User: The target is a bacterial OmpA family protein.

Target sequence: MKKVNTSAKNIFFVTGSAKLQPKSFKALNEVAAILKEDANLKLDIEGHTDNTGTDKINVPLSQNRAKSVFDYLVNKGGIDAGRLSSEGYGSSKPVADNKTAKGRGLNRRVEMKLKYY

Starting nanobody, numbered sequentially: QVQLVESGGGSVQAGGSLRLSCAASGYSLKYFVVGWFRQAPGKEREGVAALNGRDGSTYYADSVKGRFTVSLDNAKNTVYLQMNSLKPEDTALYYCAAWFPLSYGLLAPHRVQYWGQGTQVTVSA

Here is the predicted structure of the unmutated complex.
Amino acid sequence: MKKVNTSAKNIFFVTGSAKLQPKSFKALNEVAAILKEDANLKLDIEGHTDNTGTDKINVPLSQNRAKSVFDYLVNKGGIDAGRLSSEGYGSSKPVADNKTAKGRGLNRRVEMKLKYY
Amino acid sequence: QVQLVESGGGSVQAGGSLRLSCAASGYSLKYFVVGWFRQAPGKEREGVAALNGRDGSTYYADSVKGRFTVSLDNAKNTVYLQMNSLKPEDTALYYCAAWFPLSYGLLAPHRVQYWGQGTQVTVSA
């Protein structure tokens, strides 16, 4: 992988927490708008961490972060819960080099997978 | 289930052109980033070009800028890769790919949600 497009992160959490930072809300509101445009769309929400800490810490943290996004889309976004799922993967699916601070920052993320039905 | 089917691969001499097509079924590509990755023998799969189906923006690897053009025909639910001024180093298996545009990491294979089977492009000197 020669090039990773480092588009700005859209979803941010308070450090060590599942609490969403307000700067995340614009992106989440756009996700909600997409889901409202087509009622057949479903969204899978995946939480991920960097490799600092243990799986016993990272898996629950990543799950709670995915759940915070889920809850935002339901409660503020008005999206039916049946159209959404959330799952945490801890550090098991890195996208960047965990040996660097920049890479760890990229690994601390929420991913979203859009599906029909 | 999005299914992506590539076509248009083949052999061509250096300096020639090919046009790859990727027809999607199951889902409309207008909600996805759609694009092309390639893998040469002994190398990792790398991003080539992508188009955001929602806003029409395009992205190209530096090695193909000015030579390759990606486009999307929403009515046919088909993405195209026009490859001009081909070089032997463009020889690879080319994959069509699709993923949600608000996901992080454009042109990164780990972000890809749906892959095609691949079509071979061979460029001879």
């Amino acid at each position: 992988m020669k090039k990773v497009n480092t588009s700005a992160k859209n979803i941010f959490f308070v450090t060590g927490s599942a609490k969403l930072q307000p700067k995340s809300f614009k992106a989440l509101n756009e996700v909600a708008a997409i889901l409202k445009e087509d009622a057949n769309l479903k969204l899978d929400i995946e939480g991920h961490t960097d490799n600092t800490g243990t799986d016993k810490i990272n898996v629950p943290l990543s799950q709670n972060r995915a759940k915070s996004v889920f809850d935002y889309l339901v409660n503020k976004g008005g999206i039916d819960a049946g159209r959404l799922s959330s799952e945490g993967y801890g550090s098991s699916k890195p996208v960047a080099d965990n040996k660097t601070a920049k890479g760890r920052g990229l690994n601390r993320r929420v991913e979203m997978k859009l599906k029909y039905y | 289930q999005v299914q992506l089917v590539e076509s248009g691969g083949g052999s061509v001499q250096a300096g020639g052109s090919l046009r790859l097509s990727c027809a999607a079924s199951g889902y409309s590509l207008k909600y996805f980033v759609v694009g092309w990755f390639r893998q040469a023998p002994g190398k990792e799969r790398e991003g080539v070009a992508a188009l955001n189906g929602r806003d029409g923006s395009t992205y190209y690897a530096d090695s193909v800028k000015g030579r390759f053009t990606v486009s999307l025909d929403n009515a046919k639910n088909t993405v195209y890769l026009q490859m001009n001024s081909l070089k032997p180093e463009d020889t690879a298996l080319y994959y069509c790919a699709a993923w949600f545009p608000l996901s992080y990491g454009l042109l990164a294979p780990h972000r890809v949600q749906y892959w095609g089977q691949g079509t071979q492009v061979t460029v001879s000197a």

Every structure and binding effect here is predicted by computer, not measured.

The first round puts leucine in place of the binder's Tyr27, which rests against target Tyr116 from CDR1. Is this variant a stronger binder?

Model: Yes, it is predicted to be stronger, and it becomes the reference. Leu27 keeps the Tyr116 contact, so an aromatic ring seems unnecessary here. The binder also shifts, bringing its Leu102 against target Ala27, which may contribute.

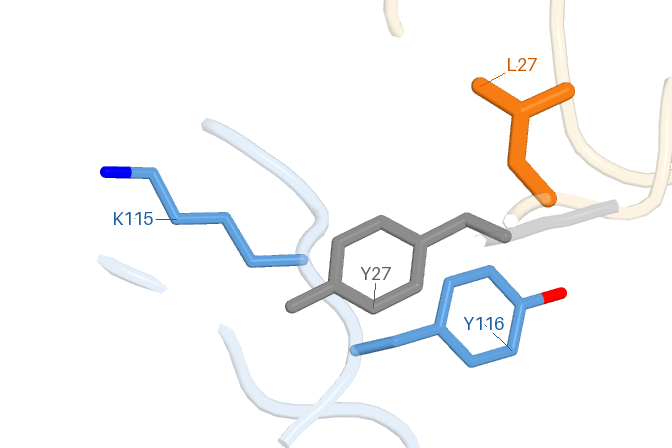
Leucine in place of Tyr27 beside target Lys115 and Tyr116, with the old side chain gray, the new one orange and target residues blue. Here and below, any dashes link polar atoms that lie close in one sampled model; a bond that most other predictions lack is treated as absent in the text.

User: Next is tryptophan in place of Tyr104, a CDR3 residue lying against target Lys9, Leu106 and Arg109. Would you expect it to destabilise the complex?

Model: Yes, the complex is likely destabilised, so the reference stays. Trp104 finds no lasting contact, and binder Arg111 stops packing against target Glu111. The larger ring may not fit where tyrosine sits.

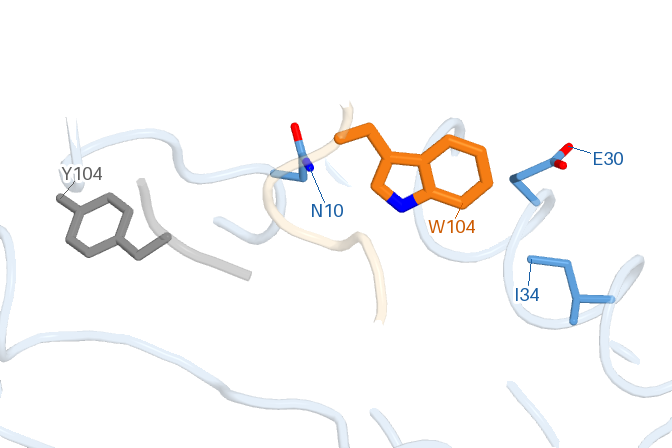
Tryptophan in place of Tyr104, the old binder overlaid on the new pose, with target Asn10, Glu30 and Ile34.

User: Now take tryptophan in place of Ser28, asparagine in place of Tyr31 and phenylalanine in place of Tyr104. In CDR1, Ser28's backbone hydrogen-bonds to target Tyr116, and Tyr31 touches target Ile34, Glu37, Asp38 and Leu41. Is the combination neutral for binding?

Model: No, it is predicted to be highly detrimental and is set aside. No reliable pose emerges. Losing Tyr31's broad contact is a plausible cause, but the three effects cannot be separated.

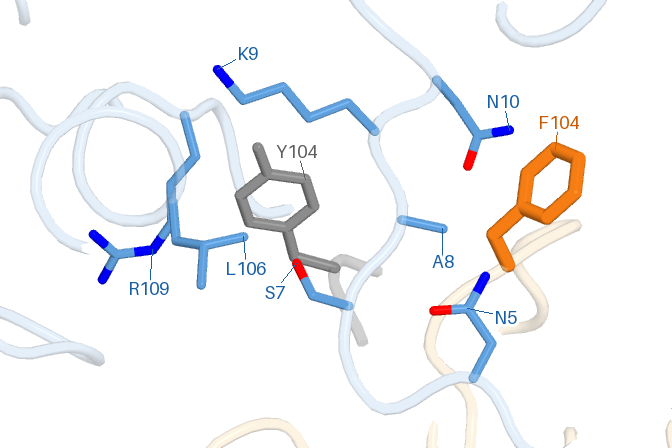
Phenylalanine in place of Tyr104, overlaid on the earlier pose near target Lys9, Leu106 and Arg109.

User: In CDR3, what affinity change is expected from leucine in place of Pro101 and serine in place of His110? Pro101 has no stable contact, and His110 leans on target Val95.

Model: A predicted increase, and both carry forward. Leu101 reaches Ile34 on a target helix, Ser110 only grazes Val95, and binder Tyr31 gains a hydrogen bond to target Glu37. Added nonpolar contact may help, though neither replacement is tested alone.

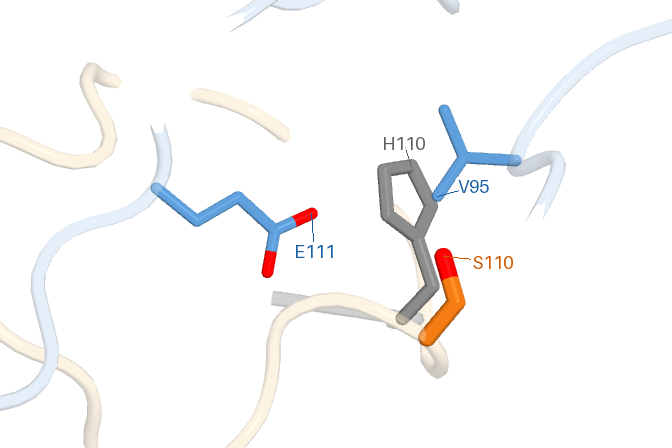
Serine in place of His110, with target Val95 and Glu111.

User: Consider leucine in place of Tyr31, asparagine in place of Phe100 and tryptophan in place of Tyr104. Tyr31 now also touches target Leu114, and Tyr104 meets target Ala8 and Lys9. Phe100, in CDR3, sits among target Val31, Ile34, Leu43, Met112 and Leu114. Would dropping this variant mean missing a better binder?

Model: No, drop it; predicted binding declines sharply. In a shifted pose, Leu31 keeps only target Ile34 and Glu37, and Trp104 just brushes target Thr6. Asn100 hydrogen-bonds to the target backbone at Met112 and Leu114 but leaves much of the hydrophobic patch, probably a poor trade.

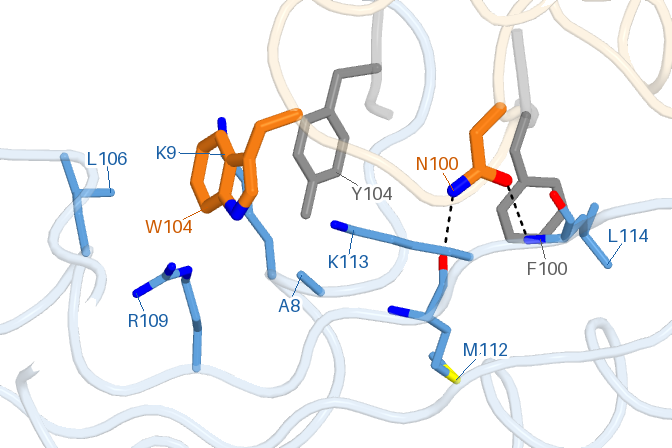
Tryptophan in place of Tyr104 and asparagine in place of Phe100, the old binder overlaid on the new pose, near target Lys9, Met112 and Leu114.

User: True or false: valine in place of Leu102, which touches target Ala27 and Val31 from CDR3, would favor binding.

Model: False; predicted binding is about the same, and leucine stays. Val102 loses Ala27 but keeps Val31, and its backbone hydrogen-bonds to target Asn10. A smaller nonpolar side chain appears sufficient.

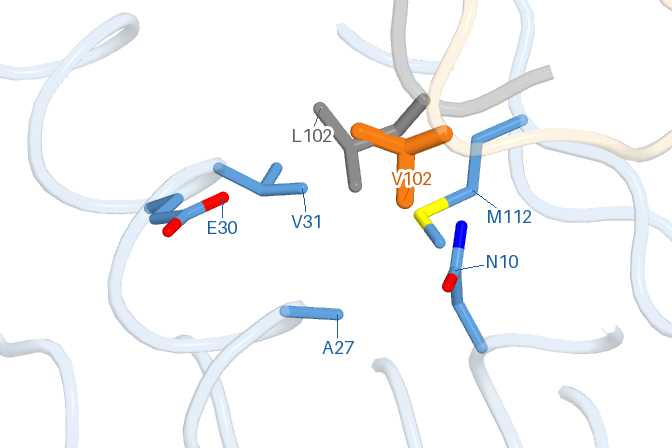
Valine in place of Leu102, with target Asn10, Ala27 and Val31.

User: What about tyrosine in place of Phe100, on that hydrophobic patch, with glycine in place of Ser103, which grazes target Met112? Is that a stronger binder?

Model: No, it is predicted to be weaker, so the reference holds. The pose moves, Tyr100 loses target Ile34 and Leu43, and binder Leu102 leaves target Val31. Gly103 only skims target Ser7 through Asn10. The hydroxyl may suit the oily patch poorly, or glycine may loosen the loop.

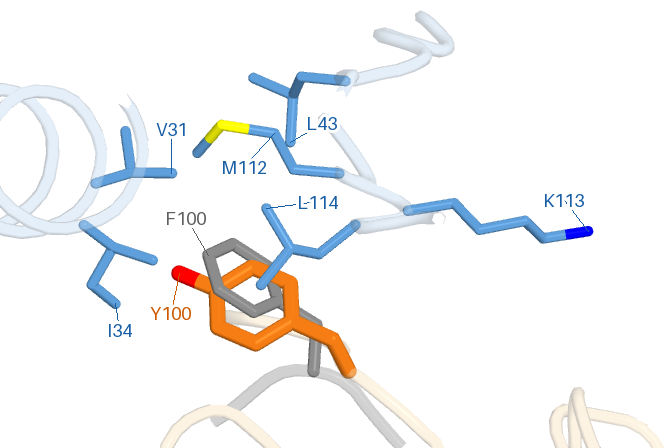
Tyrosine in place of Phe100, with target Val31, Ile34, Leu43, Met112 and Leu114.

User: Would lysine in place of Tyr31 and aspartate in place of Tyr114 destabilise the complex? Tyr31 hydrogen-bonds to target Glu37, while Tyr114, in CDR3, lightly touches target Leu114 and Lys115.

Model: Yes, likely severely, and neither is kept. The prediction gives no trustworthy pose. Both new charges might find opposite charges nearby, but that apparently cannot make up for two lost rings.

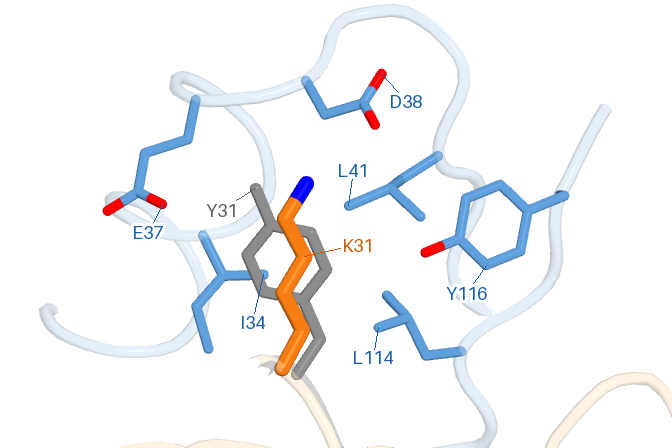
Lysine in place of Tyr31, overlaid on the earlier pose near target Ile34, Glu37, Asp38 and Leu41.

User: Is glutamine in place of Leu27, with tryptophan in place of Ser103, a neutral change? The old residues meet target Tyr116 and, faintly, Met112, respectively.

Model: No, it is predicted to be detrimental, leaving the reference unchanged. Gln27 still touches Tyr116, Trp103 hardly reaches target Asn10, and binder Leu106 meets target Val95 as the pose shifts. The contacts do not clearly explain the decline.

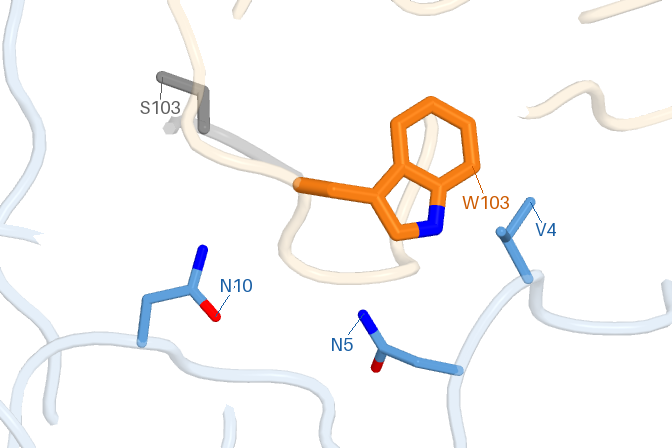
Tryptophan in place of Ser103, the old binder overlaid on the new pose, with target Val4, Asn5 and Asn10.

User: This round has asparagine in place of both Ser103 and Gly105, and leucine in place of Ala108, all in CDR3. Ser103 grazes target Met112, Gly105 grazes target Thr6, and Ala108 has no regular partner. What is the expected affinity change?

Model: A predicted increase, so all three join the reference. Asn103 lies against target Glu111 and Met112 and hydrogen-bonds to the latter's backbone, as an amide can along a strand. The pose adjusts, and binder Leu106 meets target Lys3. Asn105 and Leu108 make no persistent contacts, so Asn103 is the likeliest contributor, though it is not isolated.

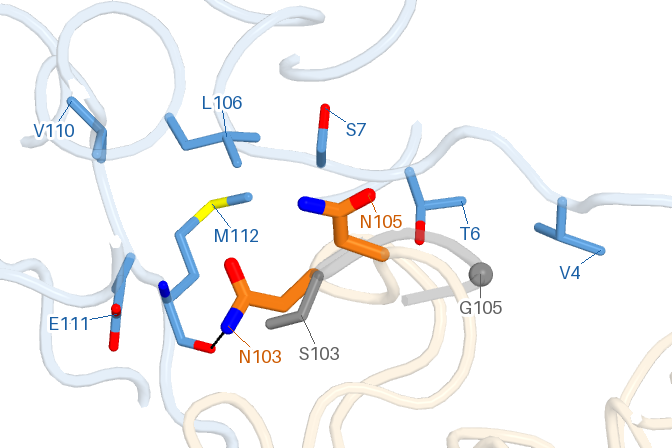
Asparagine in place of Ser103 and Gly105, near target Thr6, Glu111 and Met112.

User: I'm tempted to skip isoleucine in place of Thr58 with glycine in place of Asn103. Thr58, in CDR2, stays clear of the target, while Asn103 makes that strand contact. Would I miss a better binder?

Model: No, skip it; predicted binding declines. Ile58 makes no steady contact either. Gly103 gives up the strand for a backbone hydrogen bond to target Asn10. That loss probably matters, even though the shifted pose adds a salt bridge between binder Arg54 and target Glu30.

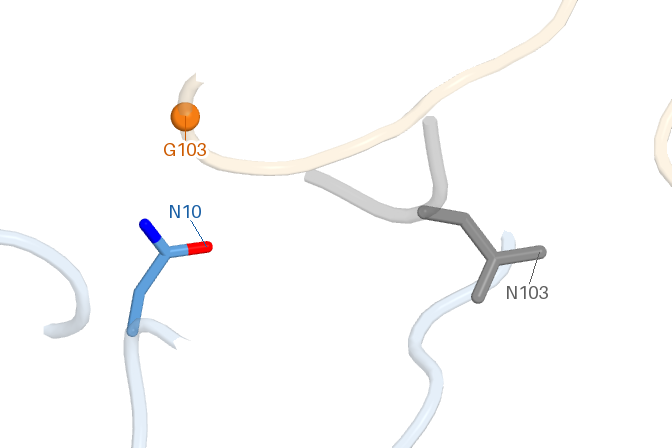
Glycine in place of Asn103, the old binder overlaid on the new pose, with target Asn10.

User: Arg54, in CDR2, touches target Ile34 and forms a salt bridge with Glu37. True or false: valine in place of Arg54, with arginine in place of the strand-binding Asn103, would favor binding.

Model: False; it is predicted to disfavor binding strongly and is discarded. Val54 loses hold of the target, Arg103 scarcely touches target Ala8, and binder Phe100 loses target Ile34 and Leu43. Removing two polar anchors may unsettle the hydrophobic contacts too.

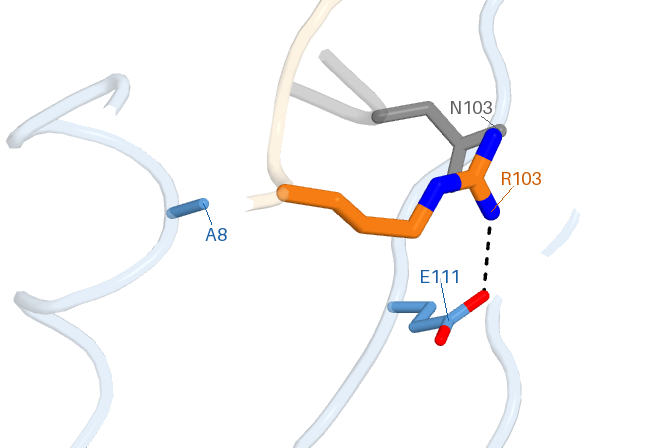
Arginine in place of Asn103, the old binder overlaid on the new pose, with target Ala8 and Glu111.

User: Does threonine in place of Ser110, which just brushes target Val95, give a stronger binder?

Model: No, it is predicted to bind about as well, so serine remains. Thr110 touches Val95 just as lightly, suggesting the extra methyl adds little.

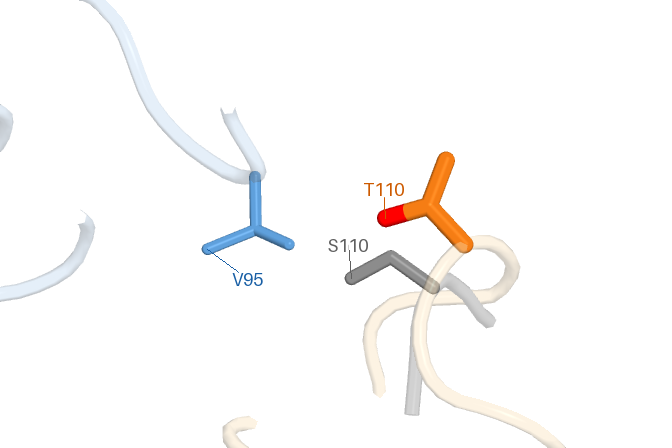
Threonine in place of Ser110, beside target Val95.

User: Take phenylalanine in place of Tyr31, aspartate in place of Phe32 and glycine in place of Asn105. Tyr31 holds target Glu37 and its neighbours, Phe32 rests on target Leu114 and Tyr116, and Asn105 has no fixed partner. Would this destabilise the complex?

Model: Yes, likely by a large margin, and the reference stands. No dependable pose is found. Phe31 lacks the hydrogen-bonding hydroxyl, and Asp32 would put a charge against nonpolar surface; either could be responsible.

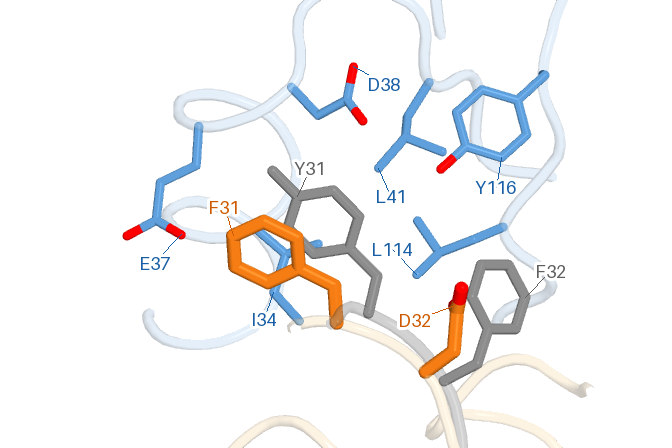
Phenylalanine in place of Tyr31 and aspartate in place of Phe32, near target Glu37, Leu114 and Tyr116.

User: Is proline in place of Leu102, which now touches target Glu30 and Val31, neutral for binding?

Model: No, it is predicted to be very detrimental and is not kept. Pro102 touches target Asn10, Val31 and Met112, but binder Tyr31 loses its hydrogen bond to target Glu37, and binder Tyr59 loses target Lys2. Since valine is tolerated here, proline's constrained backbone, rather than its size, probably disturbs the fit.

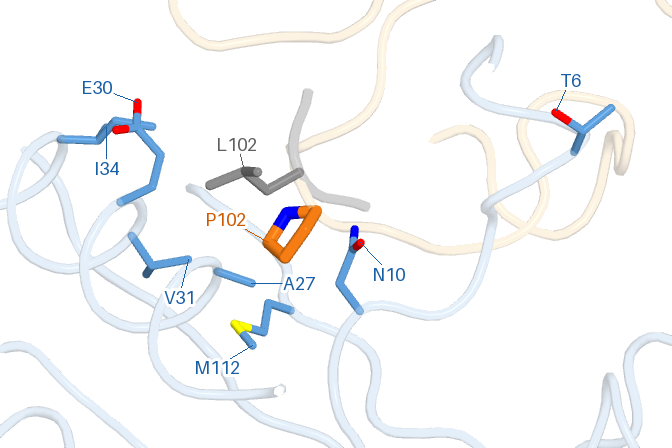
Proline in place of Leu102, with target Asn10, Glu30, Val31 and Met112.

User: Which design is best overall, and what does this target want?

Model: The round ten design, with Leu27, Leu101, Asn103, Asn105, Leu108 and Ser110, is predicted to bind far better than the start, with a confidently modelled interface.

Its sequence: QVQLVESGGGSVQAGGSLRLSCAASGLSLKYFVVGWFRQAPGKEREGVAALNGRDGSTYYADSVKGRFTVSLDNAKNTVYLQMNSLKPEDTALYYCAAWFLLNYNLLLPSRVQYWGQGTQVTVSA

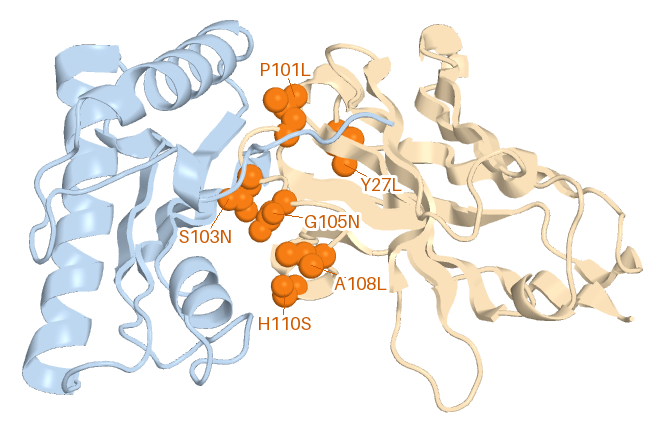
The whole final complex, target pale blue and binder pale orange, with side chains that differ from the start as orange spheres.

The predictions favor nonpolar cover over the target's helix and strands: binder Phe100 on the patch around Ile34, Met112 and Leu114, leucine or valine at binder position 102 against target Val31, and binder Leu27 and Phe32 against target Tyr116.

Around that core, they favor well-placed polar groups. Binder Tyr31 and Arg54 engage target Glu37, while binder Asn103, Gln113 and Tyr114 hydrogen-bond to the target's strand backbone. Binder position 110 accepts serine or threonine.

They disfavor proline at binder position 102 and tryptophan at 104. Variants that replace Tyr31 or Arg54, add polarity at 32 or 100, or put glycine or bulky residues at 103 also fare worse, though always alongside other replacements.